User: The target is a BrnT family toxin: MVQISKFRWIEFEWDEHNVTELQGHSVEPNEAEACFYNEHAVFRNKKKSGRKYQTYKLVGKTDSGKQLLLIFFVKEKTKARSSLGSVALIRVITGWEV

The starting binder is a nanobody, numbered sequentially along its chain: QVQLQESGGGLVQAGGSLRLSCAASGSTSGIDLTGWYRQAPGKQRELLASIDDEGRTGYADSVKDRFTISRDNAKNTVYLQINSLKPEDTAVYYCNSNVPVSEDYYRVYWGQGTQVTVSS

Structure prediction before any mutation:
């Protein structure tokens, strides 16, 4: 929790798998991204034994005001973006309107 | 509940400078991260700079040479110094802050904005 609450400079990882998953719930990648920059709250899920990444729930709004619930994790932090400081790489797993 | 109040905006000639303030008040156990944004009419809100509770900063490439973010912990205030202003910097400037509510939960609060207008 503390880790994700301290990163404003974020990048997103999108591929065929998570794009298709979100589109099955009528959510576009740009709508999911907007939730991170608009009004939102973040909850840490309980970590299960054997999982590589801590997952989170985000409840936030798209630019049009639609409210989404997203499940995501932080994959890696890159040091190469010196002008931006620390950058978190976000992987959105799934999401839907709530 | 946390309130954020921006101030320091106004009308300034090109080449001028302003110092914007984002003052936090209300019930808070601390603020993990504060960001400064701007939004010009008809455009999306853009992130300009951020500062965390350890004083680490980040800047958008478009402003890194002209803008400086800083904080005064005693006053619960984050500043944005904006120098060498250009007409294209005209926008409403907003701050927001990430506030931990519990170990597992945080919320993002926004200020109301302060107008910056840069004339030729």
């Amino acid at each position: 929790m503390v880790q994700i609450s301290k990163f404003r400079w974020i990048e997103f990882e999108w591929d065929e798998h998570n794009v298709t998953e979100l589109q099955g719930h009528s959510v576009e990648p740009n709508e999911a991204e907007a939730c991170f920059y608009n009004e939102h709250a973040v909850f840490r899920n309980k970590k299960k034994s054997g999982r590589k990444y801590q997952t989170y729930k985000l409840v936030g709004k798209t630019d049009s005001g639609k409210q989404l619930l997203l499940i995501f994790f932080v994959k890696e932090k890159t040091k190469a973006r010196s002008s931006l400081g620390s950058v978190a790489l976000i992987r959105v797993i799934t999401g839907w309107e709530v | 509940q946390v309130q954020l109040q921006e101030s320091g905006g106004g009308l300034v000639q090109a080449g001028g400078s302003l110092r914007l303030s984002c003052a936090a008040s209300g019930s808070t156990s601390g603020i993990d991260l504060t960001g400064w944004y701007r939004q010009a009419p008809g455009k999306q809100r853009e992130l300009l700079a951020s500062i965390d509770d350890e004083g680490r900063t980040g800047y958008a490439d478009s402003v890194k040479d002209r803008f400086t973010i800083s904080r005064d912990n005693a006053k619960n205030t984050v500043y944005l110094q904006i120098n060498s202003l250009k007409p294209e910097d005209t926008a409403v400037y907003y701050c927001n802050s990430n506030v931990p509510v519990s170990e597992d939960y945080y919320r993002v609060y926004w200020g109301q904005g302060t107008q910056v207008t840069v004339s030729s």

How does it sit?

Model: The structures and binding effects here, however plausible, are computed rather than measured. CDR3 runs along a target strand, with binder D104, Y106 and V108 pairing backbone to backbone with target R44, V42 and H40. CDR1, CDR2 and the framework cover target S5 through W9.

User: Round 1 is R107I in CDR3, where the arginine rests on target A41. Does it undermine what the starting design does well?

Model: No, it is predicted to build on it and becomes the running best. I107 only grazes target H40 and A41, while binder Y109 gains contact with target E39. Isoleucine's preference for strands may steady this stretch.

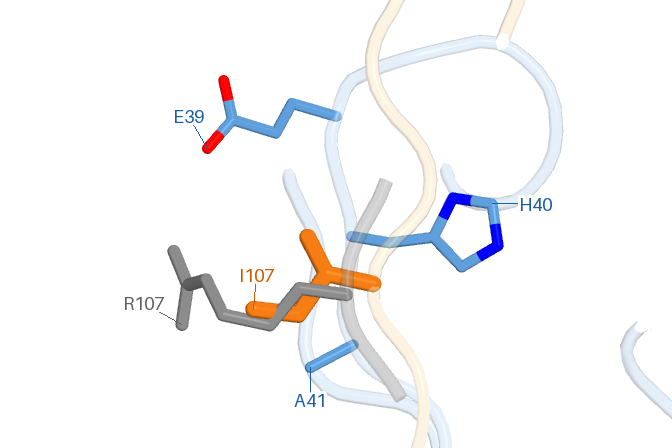
R107I near target E39, H40 and A41, with the old side chain gray, the new orange and the target blue. Here and below, any dashes link polar atoms that lie close in one sampled model; the text goes by what most predictions agree on, which may be fewer bonds.

User: Round 2 pairs G58D in CDR2 with Y105M in CDR3. G58 brushes target S83 and L84; Y105 lies against target F43. Is this likely to hurt?

Model: No, it should help greatly, and both edits carry forward. D58 meets target L84, and flexible, nonpolar M105 keeps the F43 contact. The pose shifts: binder Y37 hydrogen-bonds to the target S5 backbone, and binder Q44 reaches target W9. This closer framework fit may explain the gain, but neither edit can be credited alone.

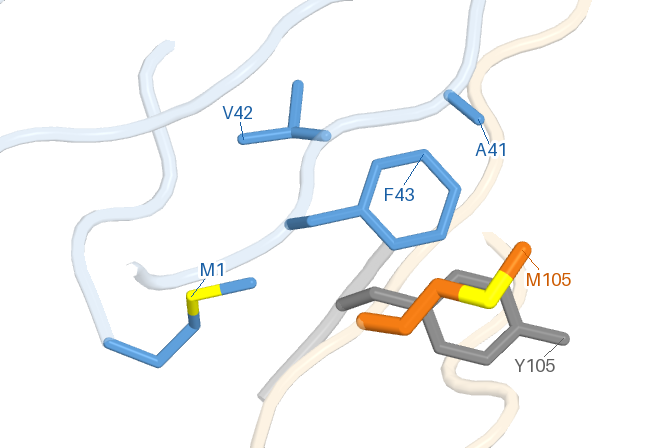
Y105M beside target M1, A41, V42 and F43.

User: Rate round 3: D58S, N98D, I107R and V108I. D58 touches target L84, N98 hydrogen-bonds to target S5, I107 grazes the target strand, and V108 pairs with target H40.

Model: Very harmful, most likely. No reliable pose emerges, so contacts cannot explain the loss.

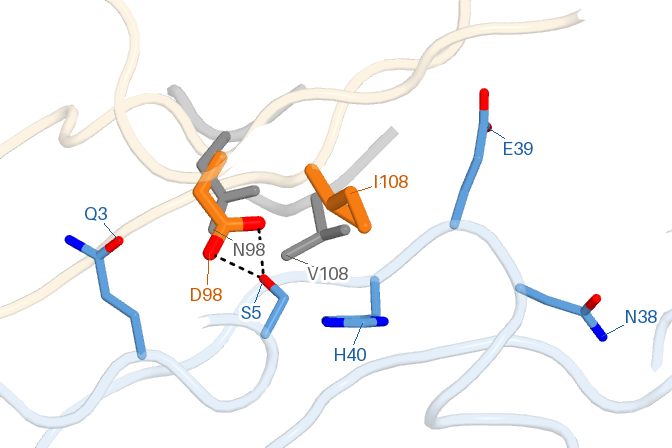
V108I and N98D with target Q3, S5 and N38 through H40.

User: Round 4 is D58Q alone, replacing the aspartate against target L84. Does it undermine the running best?

Model: Yes, in the prediction it does. Q58 lies against target R8 instead, and the pose shifts, breaking the bond from binder Y37 to target S5. The short, acidic side chain seems to suit the framework's placement better.

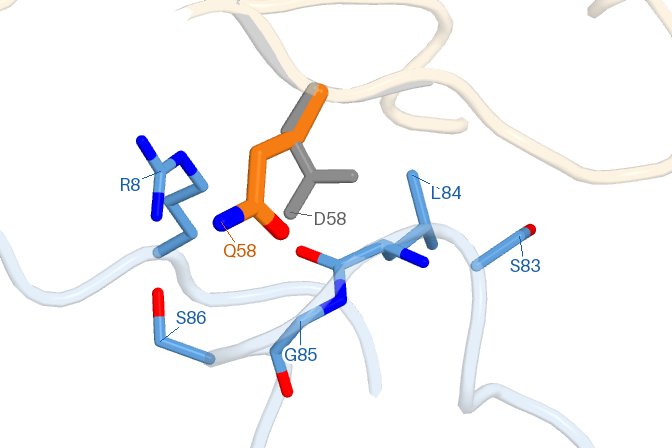
D58Q near target R8 and S83 through S86, with the old binder laid onto the new pose.

User: Round 5 combines S50R and Y106R. S50, in CDR2, skims target L84. Y106 touches target M1, Q3 and V42 and hydrogen-bonds to the V2 backbone. Will binding suffer?

Model: Yes, probably severely. R106 keeps its backbone pairing and target M1 but loses the rest. R50 bonds to the target S5 backbone, which binder Y37 releases. Losing the ring and crowding the framework could both matter.

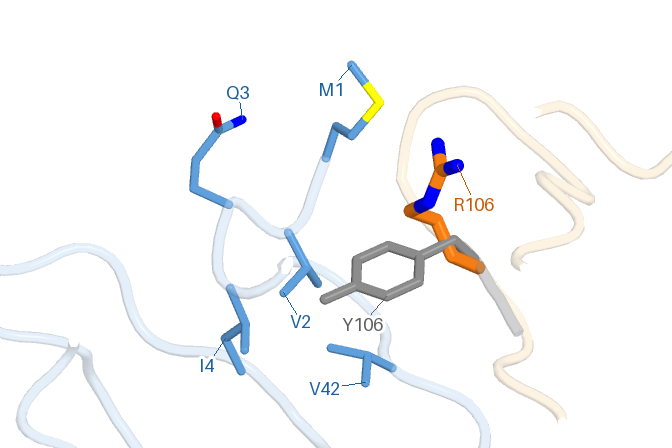
Y106R among target M1 through I4 and V42.

User: Rate round 6: D104E and V108R. D104 forms a salt bridge with target R44, and V108 sits against target H40.

Model: Harmful, most likely. Those contacts survive, and R108 bonds to the target Y37 backbone, but the pose shifts and framework contacts with target S5, W9 and Y37 disappear. The longer side chains may displace the framework.

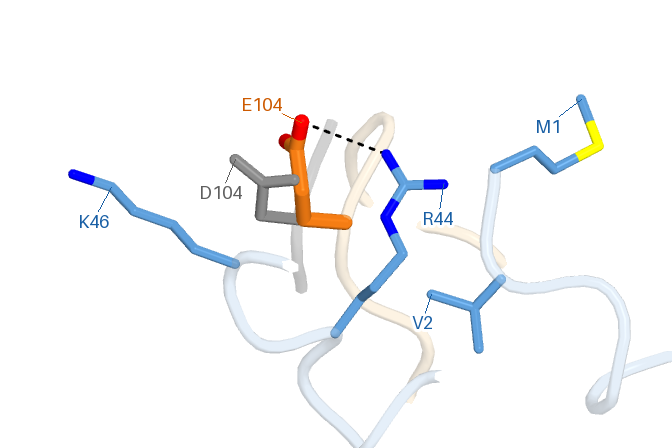
D104E with target M1, V2, R44 and K46.

User: Round 7 brings D32N and V108N. D32, in CDR1, hardly reaches target Q3; V108 pairs with target H40. Does this undermine the running best?

Model: Yes, it is expected to. N32 bonds to target S5 and N108 keeps the pairing, yet the same framework contacts vanish as the pose moves. The new polar contacts apparently cannot compensate.

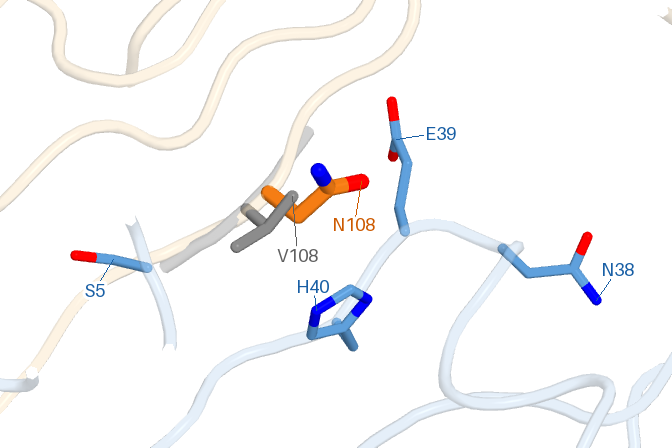
V108N near target S5 and N38 through H40.

User: Round 8 is L33M, Y59F, D104E and Y106K. L33 touches target Q3 and K6, Y59 skims target S82 and L84, D104 bridges to target R44, and Y106 spans the target's N-terminus and V42. Is this likely to hurt?

Model: Yes, it likely hurts badly. E104 keeps the bridge, but M33 and F59 contribute little contact. K106 loses target V2 and Q3, perhaps because a slender chain cannot replace a broad ring.

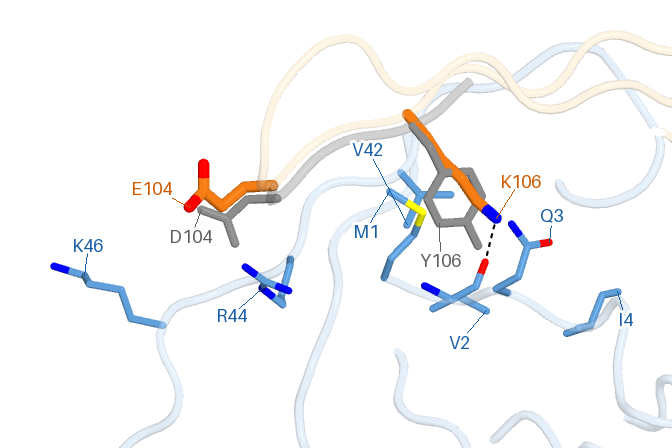
Y106K and D104E with target M1 through I4, V42, R44 and K46.

User: Rate round 9: D53S, at a CDR2 position with no lasting target contact in the running best.

Model: Neutral, most likely, so it is not kept. S53 also stays clear of the target, which probably explains the tolerance.

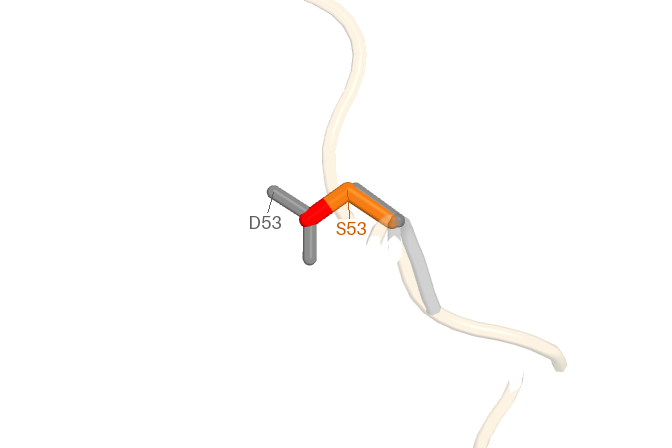
D53S, with no target residue close enough to draw.

User: Round 10 makes D52T, E54R and R56S in CDR2 and P100Y in CDR3. None of the old residues holds a steady target contact. Does this undermine the running best?

Model: No, it is predicted to improve on it, and all four carry forward. Y100 lies against target Q3 and hydrogen-bonds to it, while the others remain out of contact. The tyrosine is the plausible contributor, though it is not tested alone.

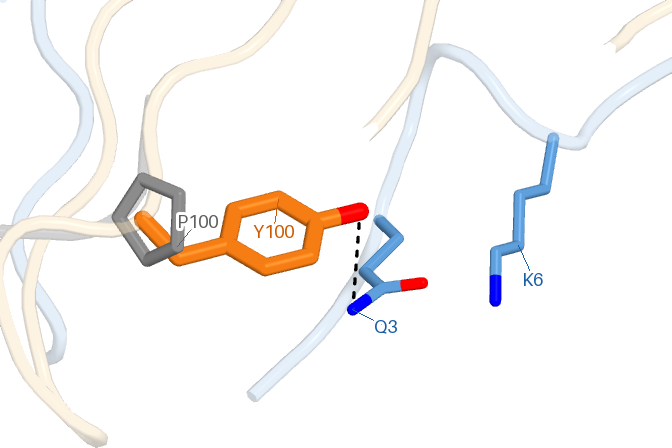
P100Y beside target Q3 and K6.

User: Round 11 is N98S and Y106D. N98 bonds to target S5; Y106 now touches target M1 and V42 and bonds to the V2 and I4 backbones. Is the interaction likely to weaken?

Model: Yes, probably sharply. S98 loses the S5 bond, and D106 retains only target M1 and the backbone pairing. Both side chains seem too short for their old partners.

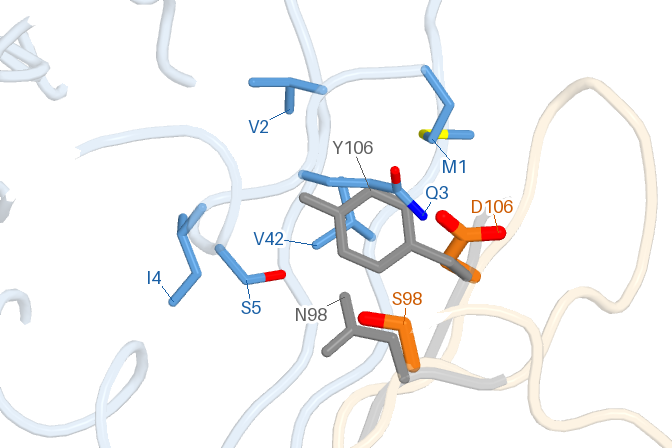
Y106D and N98S with target M1 through S5 and V42.

User: Rate round 12: D58N, at the target L84 contact, and Y106G, between the target's N-terminus and V42.

Model: Very harmful, most likely. N58 still touches L84, but G106 keeps only its backbone pairing. Removing the ring probably leaves a gap and loosens the strand, although the charge lost at 58 may also count.

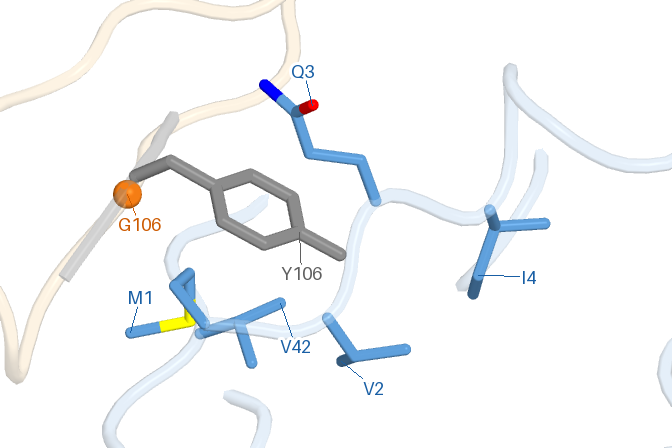
Y106G with target M1 through I4 and V42.

User: Round 13 combines Y59A, Y100D, E103P and V108L. Y59 skims target L84, Y100 bonds to target Q3, E103's backbone bonds to target R44, and V108 pairs with target H40. Does this undermine the running best?

Model: Yes, heavily, by prediction. A59 loses contact, D100 gives up Q3, and P103 bonds to the target M1 backbone instead. L108 stays paired, but the pose shifts. Proline may reshape the loop, though no edit can be singled out.

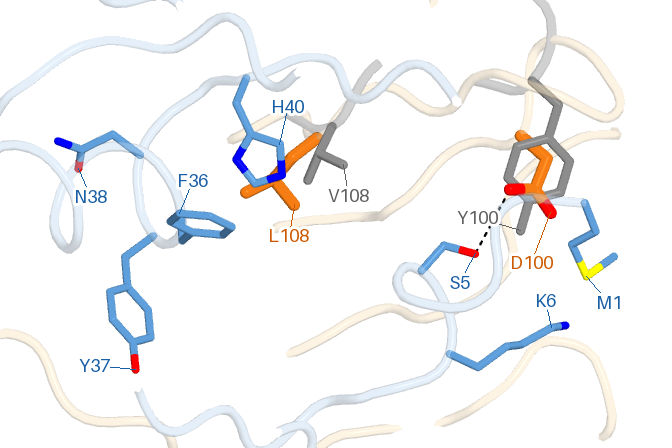
V108L and Y100D with target M1, S5, K6, F36 through N38 and H40.

User: Round 14 is D58N, Y59H, Y106I and Y109K. D58 and Y59 border target L84, Y106 holds the target's N-terminus, and Y109 touches target E39. Is this likely to hurt?

Model: Yes, a large loss is expected, despite a new salt bridge from K109 to E39. N58 and H59 leave L84. I106 still touches target M1 and V42 but cannot bond to V2 or I4, suggesting that nonpolar bulk is not enough.

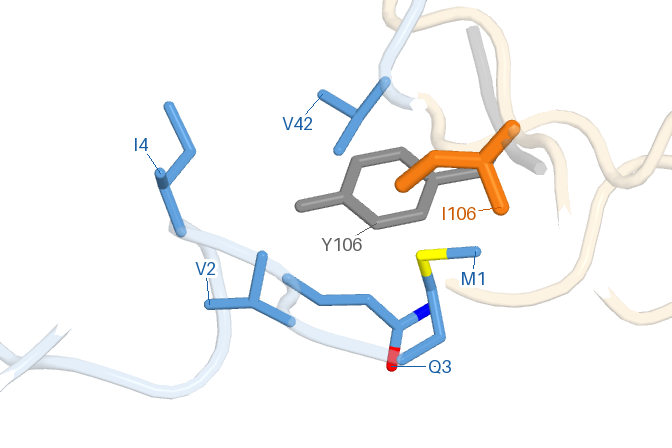
Y106I among target M1 through I4 and V42.

User: Rate round 15: D58G, Y59W, Y100M and Y106F. D58 and Y59 adjoin target L84, Y100 bonds to target Q3, and Y106 to target V2 and I4.

Model: Very harmful, most likely. The pose shifts, and G58, W59 and M100 make only glancing contacts. F106 touches target I4, S5 and V42 without the N-terminal hydrogen bonds. That hints at a role for tyrosine's hydroxyl, but the other edits cloud the comparison.

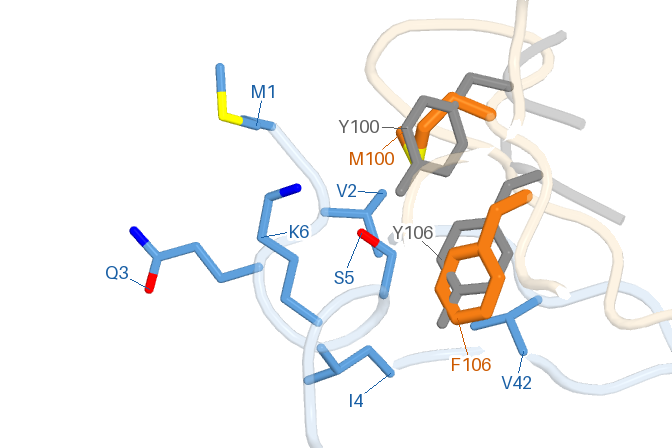
Y106F and Y100M with target M1 through K6 and V42.

User: Round 16 is Y59R alone, where the tyrosine skims target L84. Does it undermine the running best?

Model: No, it is predicted to keep pace, and is not adopted. R59 grazes L84 too, so this position seems peripheral.

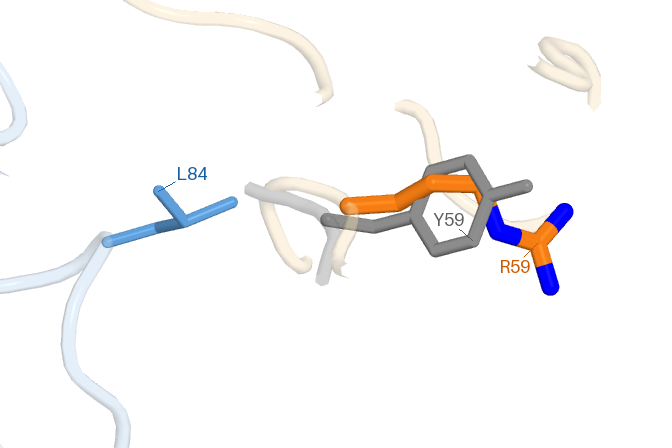
Y59R beside target L84.

User: Round 17 makes D58M, D104E, I107G and V108Q. D58 touches target L84, D104 bridges to target R44 and K46, and I107 and V108 lie along target H40. Is this likely to hurt?

Model: Yes, it likely hurts greatly. The complex has no dependable pose, so there are no contacts to show why.

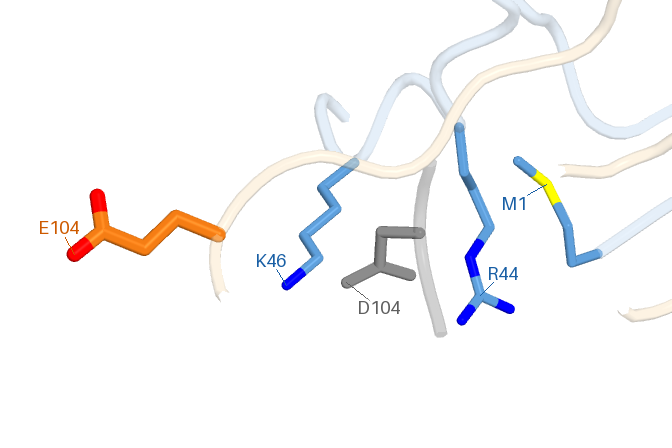
D104E near target M1, R44 and K46, with the variant laid onto the earlier design's pose.

User: Which design comes out best, and what does this target want?

Model: The round 10 design, carrying D52T, E54R, R56S, G58D, P100Y, Y105M and R107I, is predicted to bind far better than the start, with a confident interface: QVQLQESGGGLVQAGGSLRLSCAASGSTSGIDLTGWYRQAPGKQRELLASITDRGSTDYADSVKDRFTISRDNAKNTVYLQINSLKPEDTAVYYCNSNVYVSEDMYIVYWGQGTQVTVSS

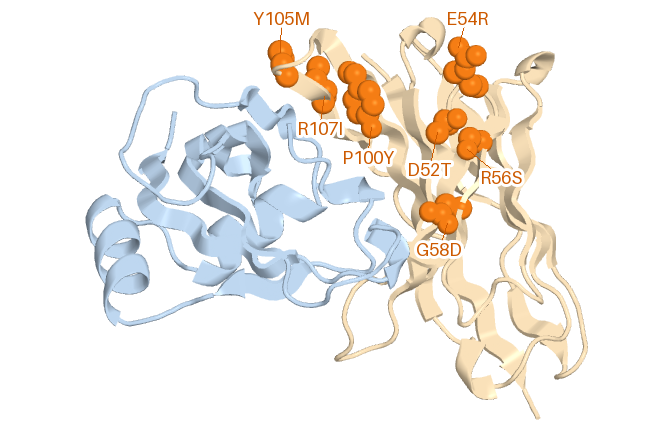
The final complex, target pale blue and binder pale orange, with side chains that differ from the start as orange spheres.

The predictions favor a CDR3 that pairs with target H40, V42 and R44. Along it, they favor acidic D104 facing target R44 and K46, nonpolar M105 on target F43, branched I107 and compact V108. At the target's N-terminus, they favor Y106 for its ring and hydroxyl, Y100 against target Q3, and N98 bonding to target S5.

They also favor short, acidic D58 by target L84 and a close framework fit, with binder L47 on target K6 through R8. Once binder Y37 bonds to the target S5 backbone, every poorer variant with a reliable pose loses that bond.

Binder positions 53 and 59 tolerate the single edits tried. Avoid glutamine at 58 and be wary of replacing Y106 or V108: every such variant is predicted to bind worse, though always with other edits present.